The starting design was an 89-residue minibinder, modelled against a histidine phosphatase family protein from Actinomycetota. Nothing was measured in the lab: the structures were predicted, and each effect was judged from the computed interface.

Target sequence: MTTILLTRHGETDWNLQRRVQGHVDRPLNDRGREQARALAEELRDEHFDAVYSSDLARAQETAAIVARHRGLDVSTLPALREKNFGSWEGLTDAEVLSRYPAARSGPWGDGESTEEVADRVMGAILEISERHPDARVLVVTHGGPIRAVLSRAHVNGGGNASARVVVDNCAVNIVEIRDAVLRVPQVDLPPSP

Starting binder: SVLSEEQVRELKRALSSSPHFKYYEPIIEAAASGDVFAEDLVELLFQLVELHEKGDEEGIIYLLKRFIEQDDFSAFAQEVVRPLYEAMR

Computed backbone of the complex, before any changes:
């Protein structure tokens, strides 16, 4: 069985401004680094056999802060990226609708579909589980990827019901993988108040 | 993905016992509409039904609050949901 701590990156200025990020490589802001340090302290007694992130700076930096002083390198996988939102990246919802008035009746963004994101993220999660049997692995990714994993686990009856939609910055979701079957015993483990 | 007509009927039937059903209907209709934010609402609705069938009203209020506060959902989806949250809180 592989246990994955599936974690959303720390805050960026575009999270704060409510701008579509996707593949645009926004760094953590100061609060995002504080969140990552708080997560590192929360997890100080947790053992990890490996650390993965998406190749976007906000995810890599979050993972690097948590992995500091553990003797582990961060392995990056592009398949763990946020959804590509295409030409909507950098825009608020209001700016999207002003610039693309037809957008009201189509998919969000002109990049990837939600299903394309789910397929590549699930492939990455299963690949990690095959590389690390009977291990604990930290995976730092994005809101869309995490929601995709939690949704797929629910279809198999292994999901946790009450918080699958909500994904806070630096919150941890526990994903257990056995023989390519996902279970999610705990979701959205916040830092203590 | 948007809801099928059959899924819309099943959601309405499952939620019809709620004293707040009139606030669920606009959410179901938005999730079925093909609007760009419909995908944000579909997953939310399935979780709300699950909590409703358990009788977990505090869980519903908490989930709605977290959805409205989440920074990576469409603001349009959040505004469709807000009346239900205000009615239940």
């Amino acid at each position: 069985m592989t246990t994955i701590l599936l974690t959303r990156h720390g805050e960026t200025d575009w999270n704060l401004q409510r701008r579509v990020q996707g593949h645009v490589d926004r760094p953590l802001n100061d609060r995002g680094r504080e969140q990552a340090r708080a997560l590192a302290e929360e997890l100080r007694d947790e053992h990890f056999d490996a650390v993965y992130s998406s190749d976007l700076a906000r995810a890599q930096e979050t993972a690097a802060i948590v992995a500091r002083h553990r003797g582990l390198d961060v392995s990056t996988l592009p398949a763990l990226r946020e959804k590509n939102f295409g030409s909507w990246e950098g825009l608020t919802d209001a700016e999207v609708l002003s610039r693309y008035p037809a957008a009201r009746s189509g998919p969000w963004g002109d990049g990837e579909s939600t299903e394309e994101v789910a397929d590549r993220v699930m492939g990455a999660i299963l690949e990690i589980s095959e590389r690390h049997p009977d291990a604990r692995v930290l995976v730092v990714t994005h809101g869309g990827p995490i929601r995709a994993v939690l949704s797929r686990a629910h279809v198999n009856g292994g999901g946790n019901a009450s918080a699958r939609v909500v994904v806070d910055n630096c919150a941890v979701n526990i994903v257990e993988i056995r023989d390519a079957v996902l279970r999610v015993p705990q979701v959205d483990l916040p830092p203590s108040p | 993905s948007v809801l099928s007509e059959e899924q819309v009927r099943e959601l309405k039937r499952a939620l019809s016992s709620s004293p707040h059903f009139k606030y669920y209907e606009p959410i179901i209709e938005a999730a079925a509409s093909g609007d760009v934010f419909a995908e944000d609402l579909v997953e939310l609705l399935f979780q709300l039904v699950e909590l409703h069938e358990k009788g977990d009203e505090e869980g519903i209020i908490y989930l709605l609050k977290r959805f409205i506060e989440q920074d990576d959902f469409s603001a349009f989806a959040q505004e469709v949901v807000r009346p239900l949250y205000e009615a239940m809180r």

The binder met the target with helices 3, 4 and 5 and two loops. In the loop after helix 4, D71 and D72 formed salt bridges with target R8, D72 also paired with target R147, and F73 lay against target R147 and V165. In the other loop, binder V36 sat among target W88, A103, R104 and W108. This design was the first baseline.

## Design 1: Q47W+Q70D

Binder Q47, in helix 3, rested against target R164, and the loop residue Q70 hydrogen-bonded to the backbone of target V167. Replacing both came out behind in the prediction, and the baseline stood. The variant could not be placed reliably, so neither the added bulk nor the added charge could be singled out.

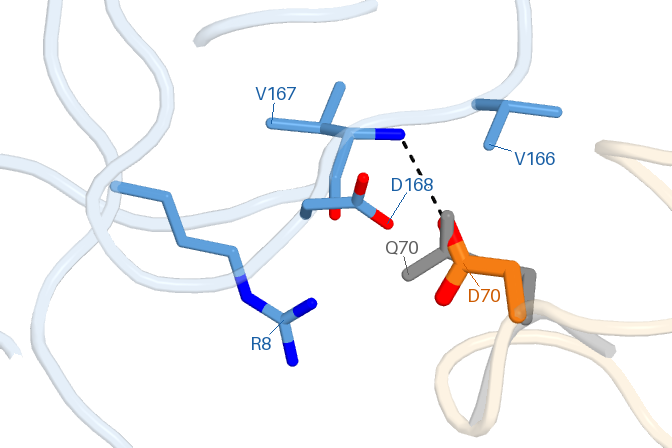
Q70D near target R8, V166, V167 and D168, with the old side chain gray, the new one orange and target residues blue. Here and below, any dashes link polar atoms that lie close in one sampled model; only those that persist from model to model count as bonds in the text.

## Design 2: Q70F

Here Q70 alone changed, exchanging the amide that bonded to target V167 for an aromatic ring. The predicted effect was negative, and glutamine stayed. No trustworthy pose emerged, but a phenylalanine side chain cannot make that hydrogen bond, which may have been part of the cost.

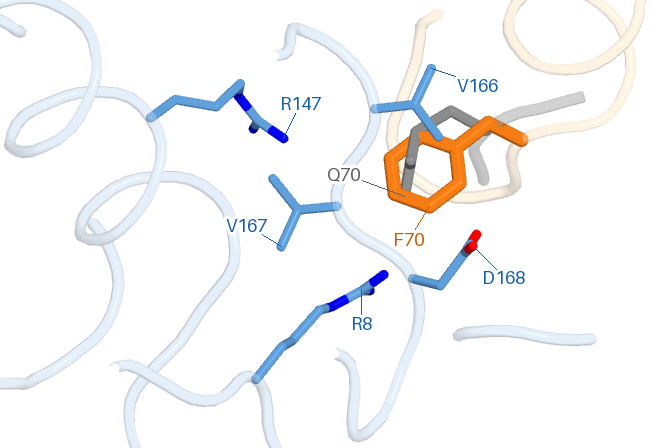
Q70F with target R8, R147, V166, V167 and D168.

## Design 3: D35E

This substitution lengthened a binder loop acid that only grazed target R104, S105 and G106. Predicted affinity was essentially unchanged, and D35 was retained. The glutamate reached target R104, while binder E39 lost its hydrogen bond to target T114, so a gain and a loss may have cancelled.

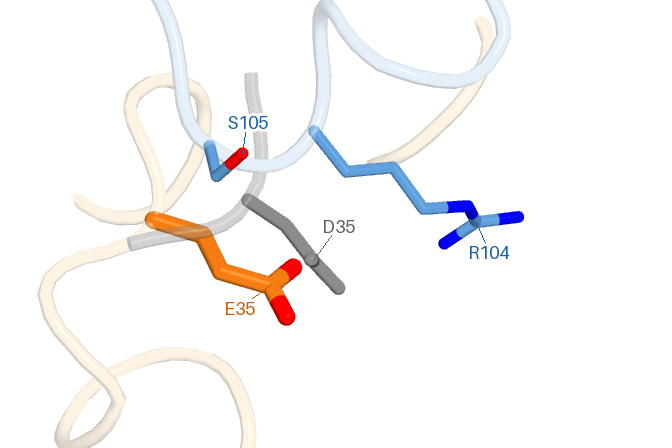
D35E beside target R104 and S105.

## Design 4: R66H+S74H

Binder R66, in helix 4, lay along target V166 and formed salt bridges with target D168 and D188, whereas the loop residue S74 hardly reached target D93. The double histidine came out behind in the prediction and was dropped. Its pose was too uncertain to read. A shorter, mostly neutral histidine would be a poor partner for those aspartates, though S74H may also have contributed.

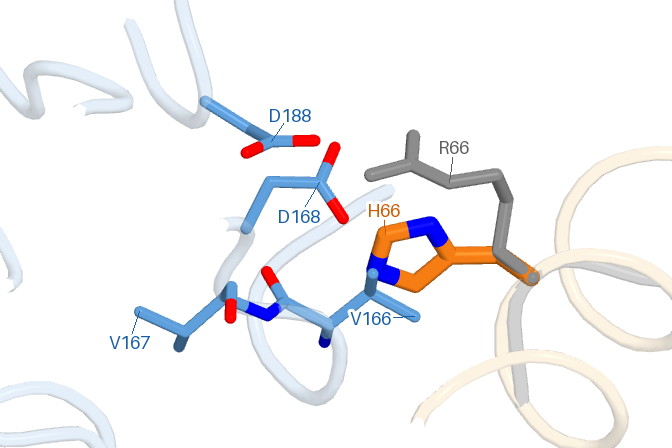
R66H, with the variant laid onto the earlier design's pose, near target V166, V167, D168 and D188.

## Design 5: V36S

Binder V36 touched target W88, A103, R104 and W108, and shared a main-chain hydrogen bond with R104. With serine there, predicted affinity was higher, and this became the baseline.

S36 hydrogen-bonded to the backbone of target A103 and G106 and nestled against P107 and W108, although binder E39 lost its bond to target T114. The exposed backbone of this target loop probably suited a small hydroxyl better than a branched hydrocarbon.

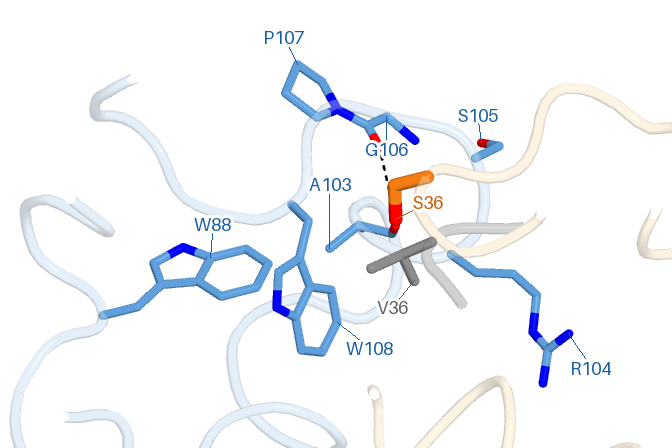
V36S among target W88, A103, R104, G106, P107 and W108.

## Design 6: Q70S+R82E

In the new baseline, binder Q70 bonded to the backbone of target V167 and, through its own backbone, to target R18. R82, in helix 5, had no persistent partner on the target. The pair had a negative predicted effect and was not kept.

S70 preserved the R18 bond but not the one to V167, and binder A75 slipped off target L97. Serine was plausibly too short, but the charge reversal at position 82 was not tested separately.

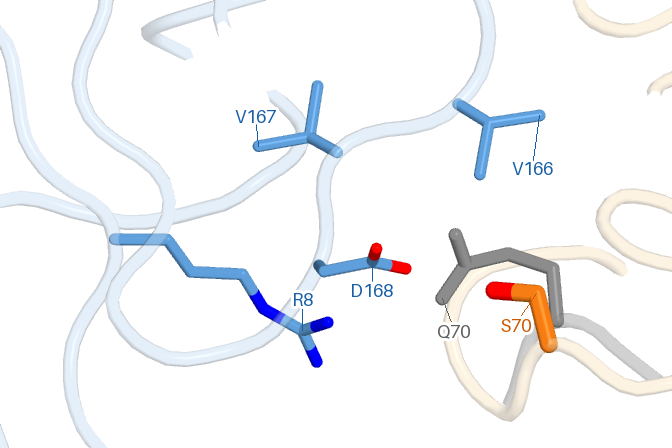
Q70S with target R8, V166, V167 and D168.

## Design 7: Q70W

The same glutamine, with its links to target R18 and V167, was next exchanged for tryptophan. Predicted affinity was lower, leaving the baseline as it was. There was no dependable pose to inspect. Since both aromatic replacements had lost on their own, and both shorter ones in pairs, glutamine's combination of reach and polarity seemed to suit this site.

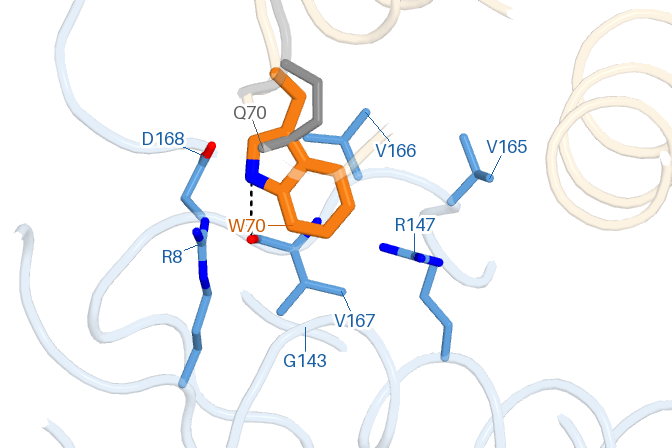
Q70W surrounded by target R8, G143, R147 and V165 through D168.

## Design 8: E39H+R66G

Binder E39, in helix 3, only brushed target T114 and S151, while R66 still contacted target V166 and paired with D168. This design came out behind in the prediction and was set aside.

H39 found no lasting contact, and G66 lost the salt bridge and scarcely met V166. Removing arginine was the common factor with design 4, which suggested that it mattered, although it was never changed alone.

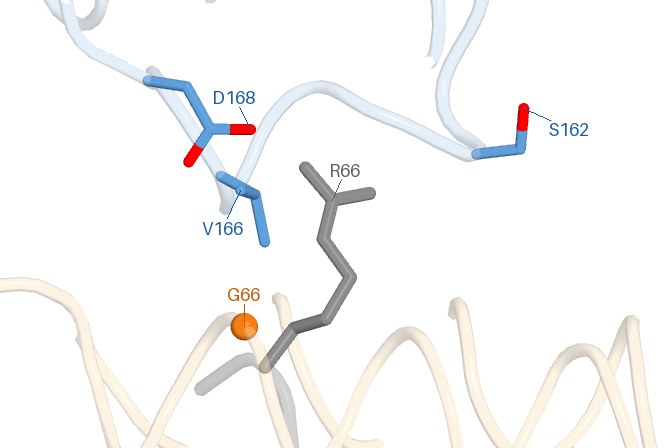
R66G near target S162, V166 and D168.

## Design 9: L63G

L63 sat in binder helix 4 without consistently touching the target. The predicted effect of glycine was negative, so leucine stayed.

G63 lay marginally within reach of target R164 and V166, binder E39 gained contact with target T114, and binder D35 left target R104. These shifts did not explain the result. Glycine may instead have loosened the helix or the binder's own packing.

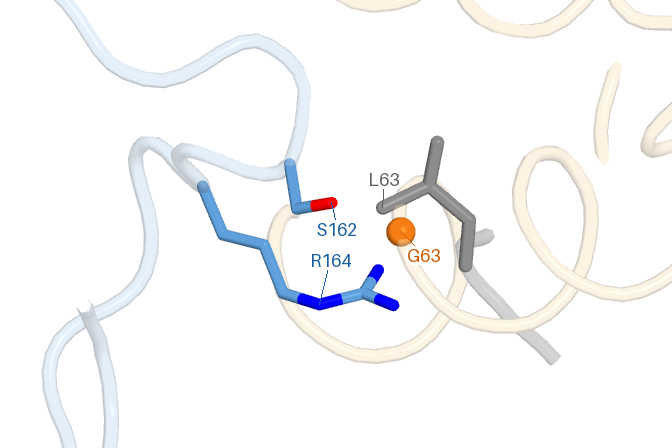
L63G with target S162 and R164.

## Design 10: E69D

At the end of binder helix 4, E69 made only glancing contact with target R18. Shortening it came out level in the prediction, and the baseline was unchanged. D69 hydrogen-bonded to R18 through its backbone, an interaction that presumably depended little on which acid was present.

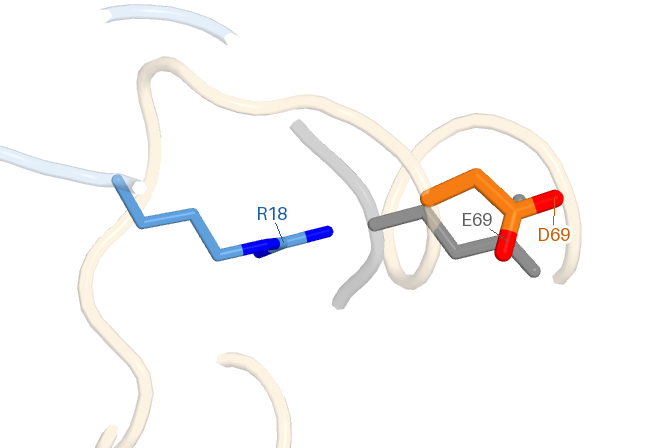
E69D beside target R18.

## Design 11: E43L+F76P

Binder E43, in helix 3, leaned on target V165, and F76, near the start of helix 5, spread across target L97, P101, A103, R104 and W108. Together the substitutions came out ahead in the prediction, and both entered the baseline.

L43 fitted against target R147, S151 and V165, while P76 kept R104 and W108. Binder Q47 gained a hydrogen bond to the backbone of target V165, Q70 met target V166, and A75 traded contact with target L97 for a backbone bond to D93. Binder D35 and F37 let go of target R104. Leucine probably suited this partly nonpolar patch better than a carboxylate, and proline is often tolerated in a helix's first turn, but the credit could not be divided.

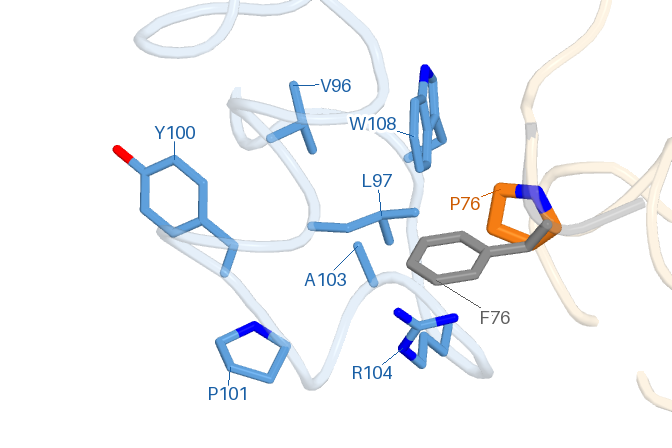
F76P among target V96, L97, Y100, P101, A103, R104 and W108.

## Design 12: E39D+Q78K

Binder E39 was still at the fringe of target T114 and S151, and Q78, in helix 5, hydrogen-bonded to target R18. The predicted effect was positive, and the pair was carried forward.

D39 tucked against target T114 and A148, hydrogen-bonded to S151 and formed a salt bridge with R152. K78 paired with target D93, which lost its bond to binder A75. The binder's N-terminal region also engaged, with V2 against target R152 and V155 and Q7 bonded to the V155 backbone. Each new side chain had found an opposite charge, so either or both could have driven the gain.

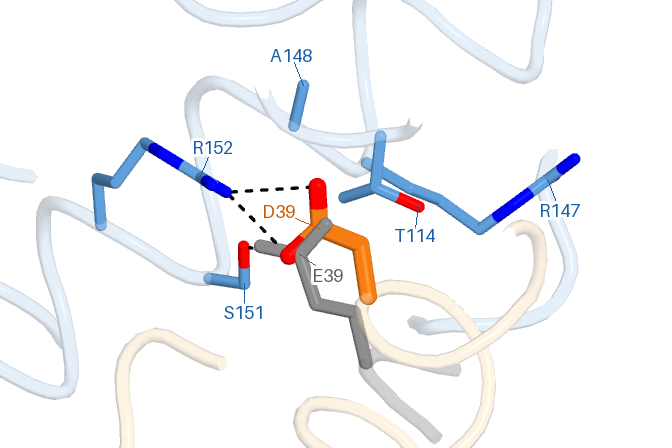
E39D with target T114, R147, A148, S151 and R152.

## Design 13: P76A

Binder P76 now lay against target W88, A103 and W108. Alanine left predicted affinity about the same, and proline was retained. A76 only skimmed the target loop from A103 to G106, and binder D35 and S36 lost backbone bonds to target T114 and K83, respectively. The proline ring's contacts were apparently dispensable.

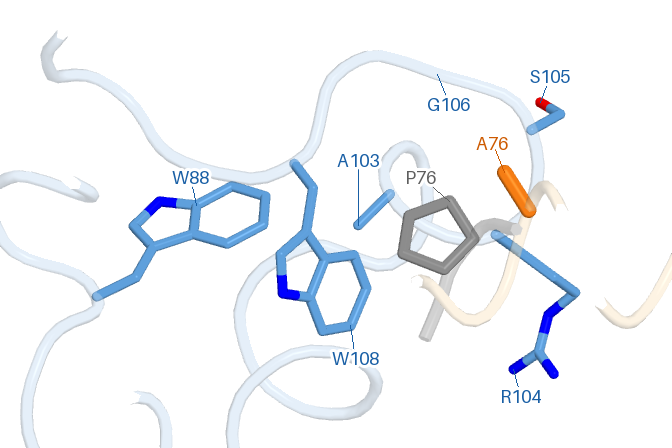
P76A near target W88, A103 through G106, and W108.

## Design 14: D72N+V80W

Binder D72 formed salt bridges with target R8 and R147, while also lying close to the like charge of target E82. V80, in helix 5, made no regular target contact. Predicted affinity was far lower, and neither substitution was kept.

N72 retained only a backbone hydrogen bond to target R147. W80 bonded to the backbone of target S105, and binder D39 drew away from target T114 and A148. Losing the charge between the arginines was the likeliest cause, outweighing any relief near E82, though the bulky tryptophan may also have disturbed the fit.

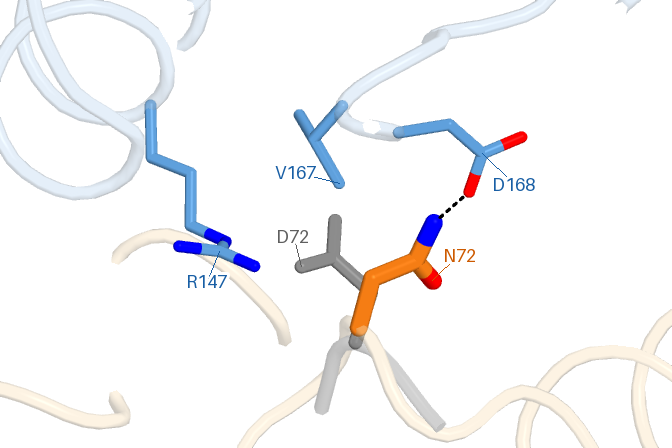
D72N, with the old binder laid onto the new pose, beside target R147, V167 and D168.

## Design 15: S74V

The binder loop residue S74 made only faint contact with target W88 and D93. Valine came out ahead in the prediction and joined the baseline. It settled against target F85, W88 and W108, and binder P76 regained target R104. A compact nonpolar side chain seemed to fill an aromatic pocket that serine had left largely empty.

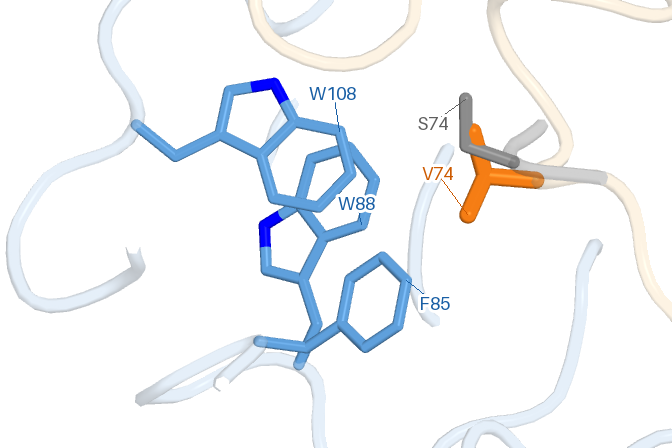
S74V with target F85, W88 and W108.

## Design 16: L44K

Binder L44, in helix 3, made a hydrophobic contact with target V165. The predicted effect of lysine was strongly negative, and the baseline held.

K44 had no stable contact with the target. Binder D35 and S36 lost backbone bonds to target T114 and K83, and S36 left target W108, while new contacts appeared elsewhere, including binder L43 with target H154. A charge in this nonpolar spot probably shifted helix 3 and the loop before it.

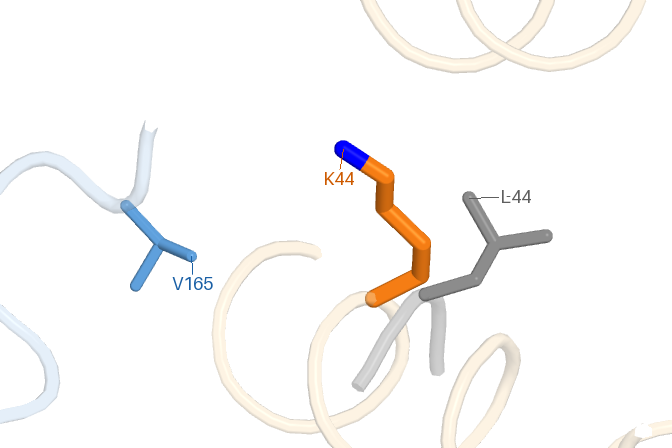
L44K beside target V165.

## The final design

The best overall was design 15, which carried V36S+E39D+E43L+S74V+F76P+Q78K. It came out far ahead of the start in the prediction, with a confidently modelled interface.

Final binder: SVLSEEQVRELKRALSSSPHFKYYEPIIEAAASGDSFADDLVLLLFQLVELHEKGDEEGIIYLLKRFIEQDDFVAPAKEVVRPLYEAMR

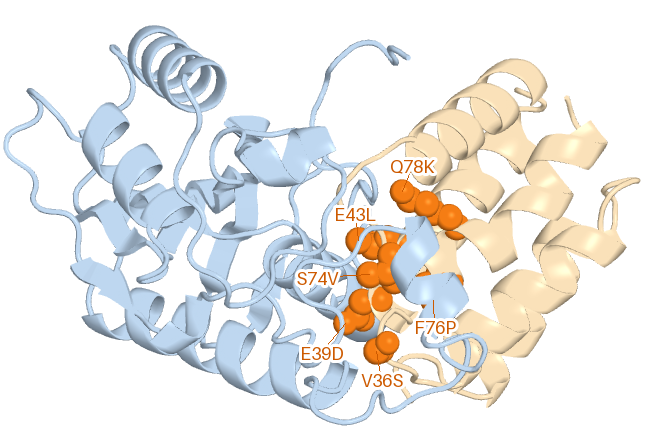
The whole final complex, with the target pale blue, the binder pale orange and side chains that differ from the start as orange spheres.

## What this target wants

The predictions favored nonpolar side chains at two patches. Binder L43, L44, F67 and F73 gathered around target V165, and V74 occupied the aromatic pocket of target F85, W88 and W108. Single substitutions supported leucine at 44 and valine at 74. Position 36 preferred serine to valine, ending with a hydrogen bond to target W108, while position 76 accepted proline or alanine.

Around these patches, the favored designs matched the target's charges. Binder D71 and D72 faced target R8, D40 and D72 faced target R147, and D39 faced target R152. Binder R66 and K78 paired with target D168 and D93, respectively. The evidence for these pairings came from modelled contacts and double substitutions, so their individual worth remained uncertain. Glutamine was preferred at 70 over everything tried, even though its final contact was with target V166 rather than V167.

The predictions argued against lysine at 44, aromatic rings at 70 and glycine at 63, and, less directly, against removing the charge at 66 or 72. Swapping one acid for the other at 35 or 69 offered no predicted gain.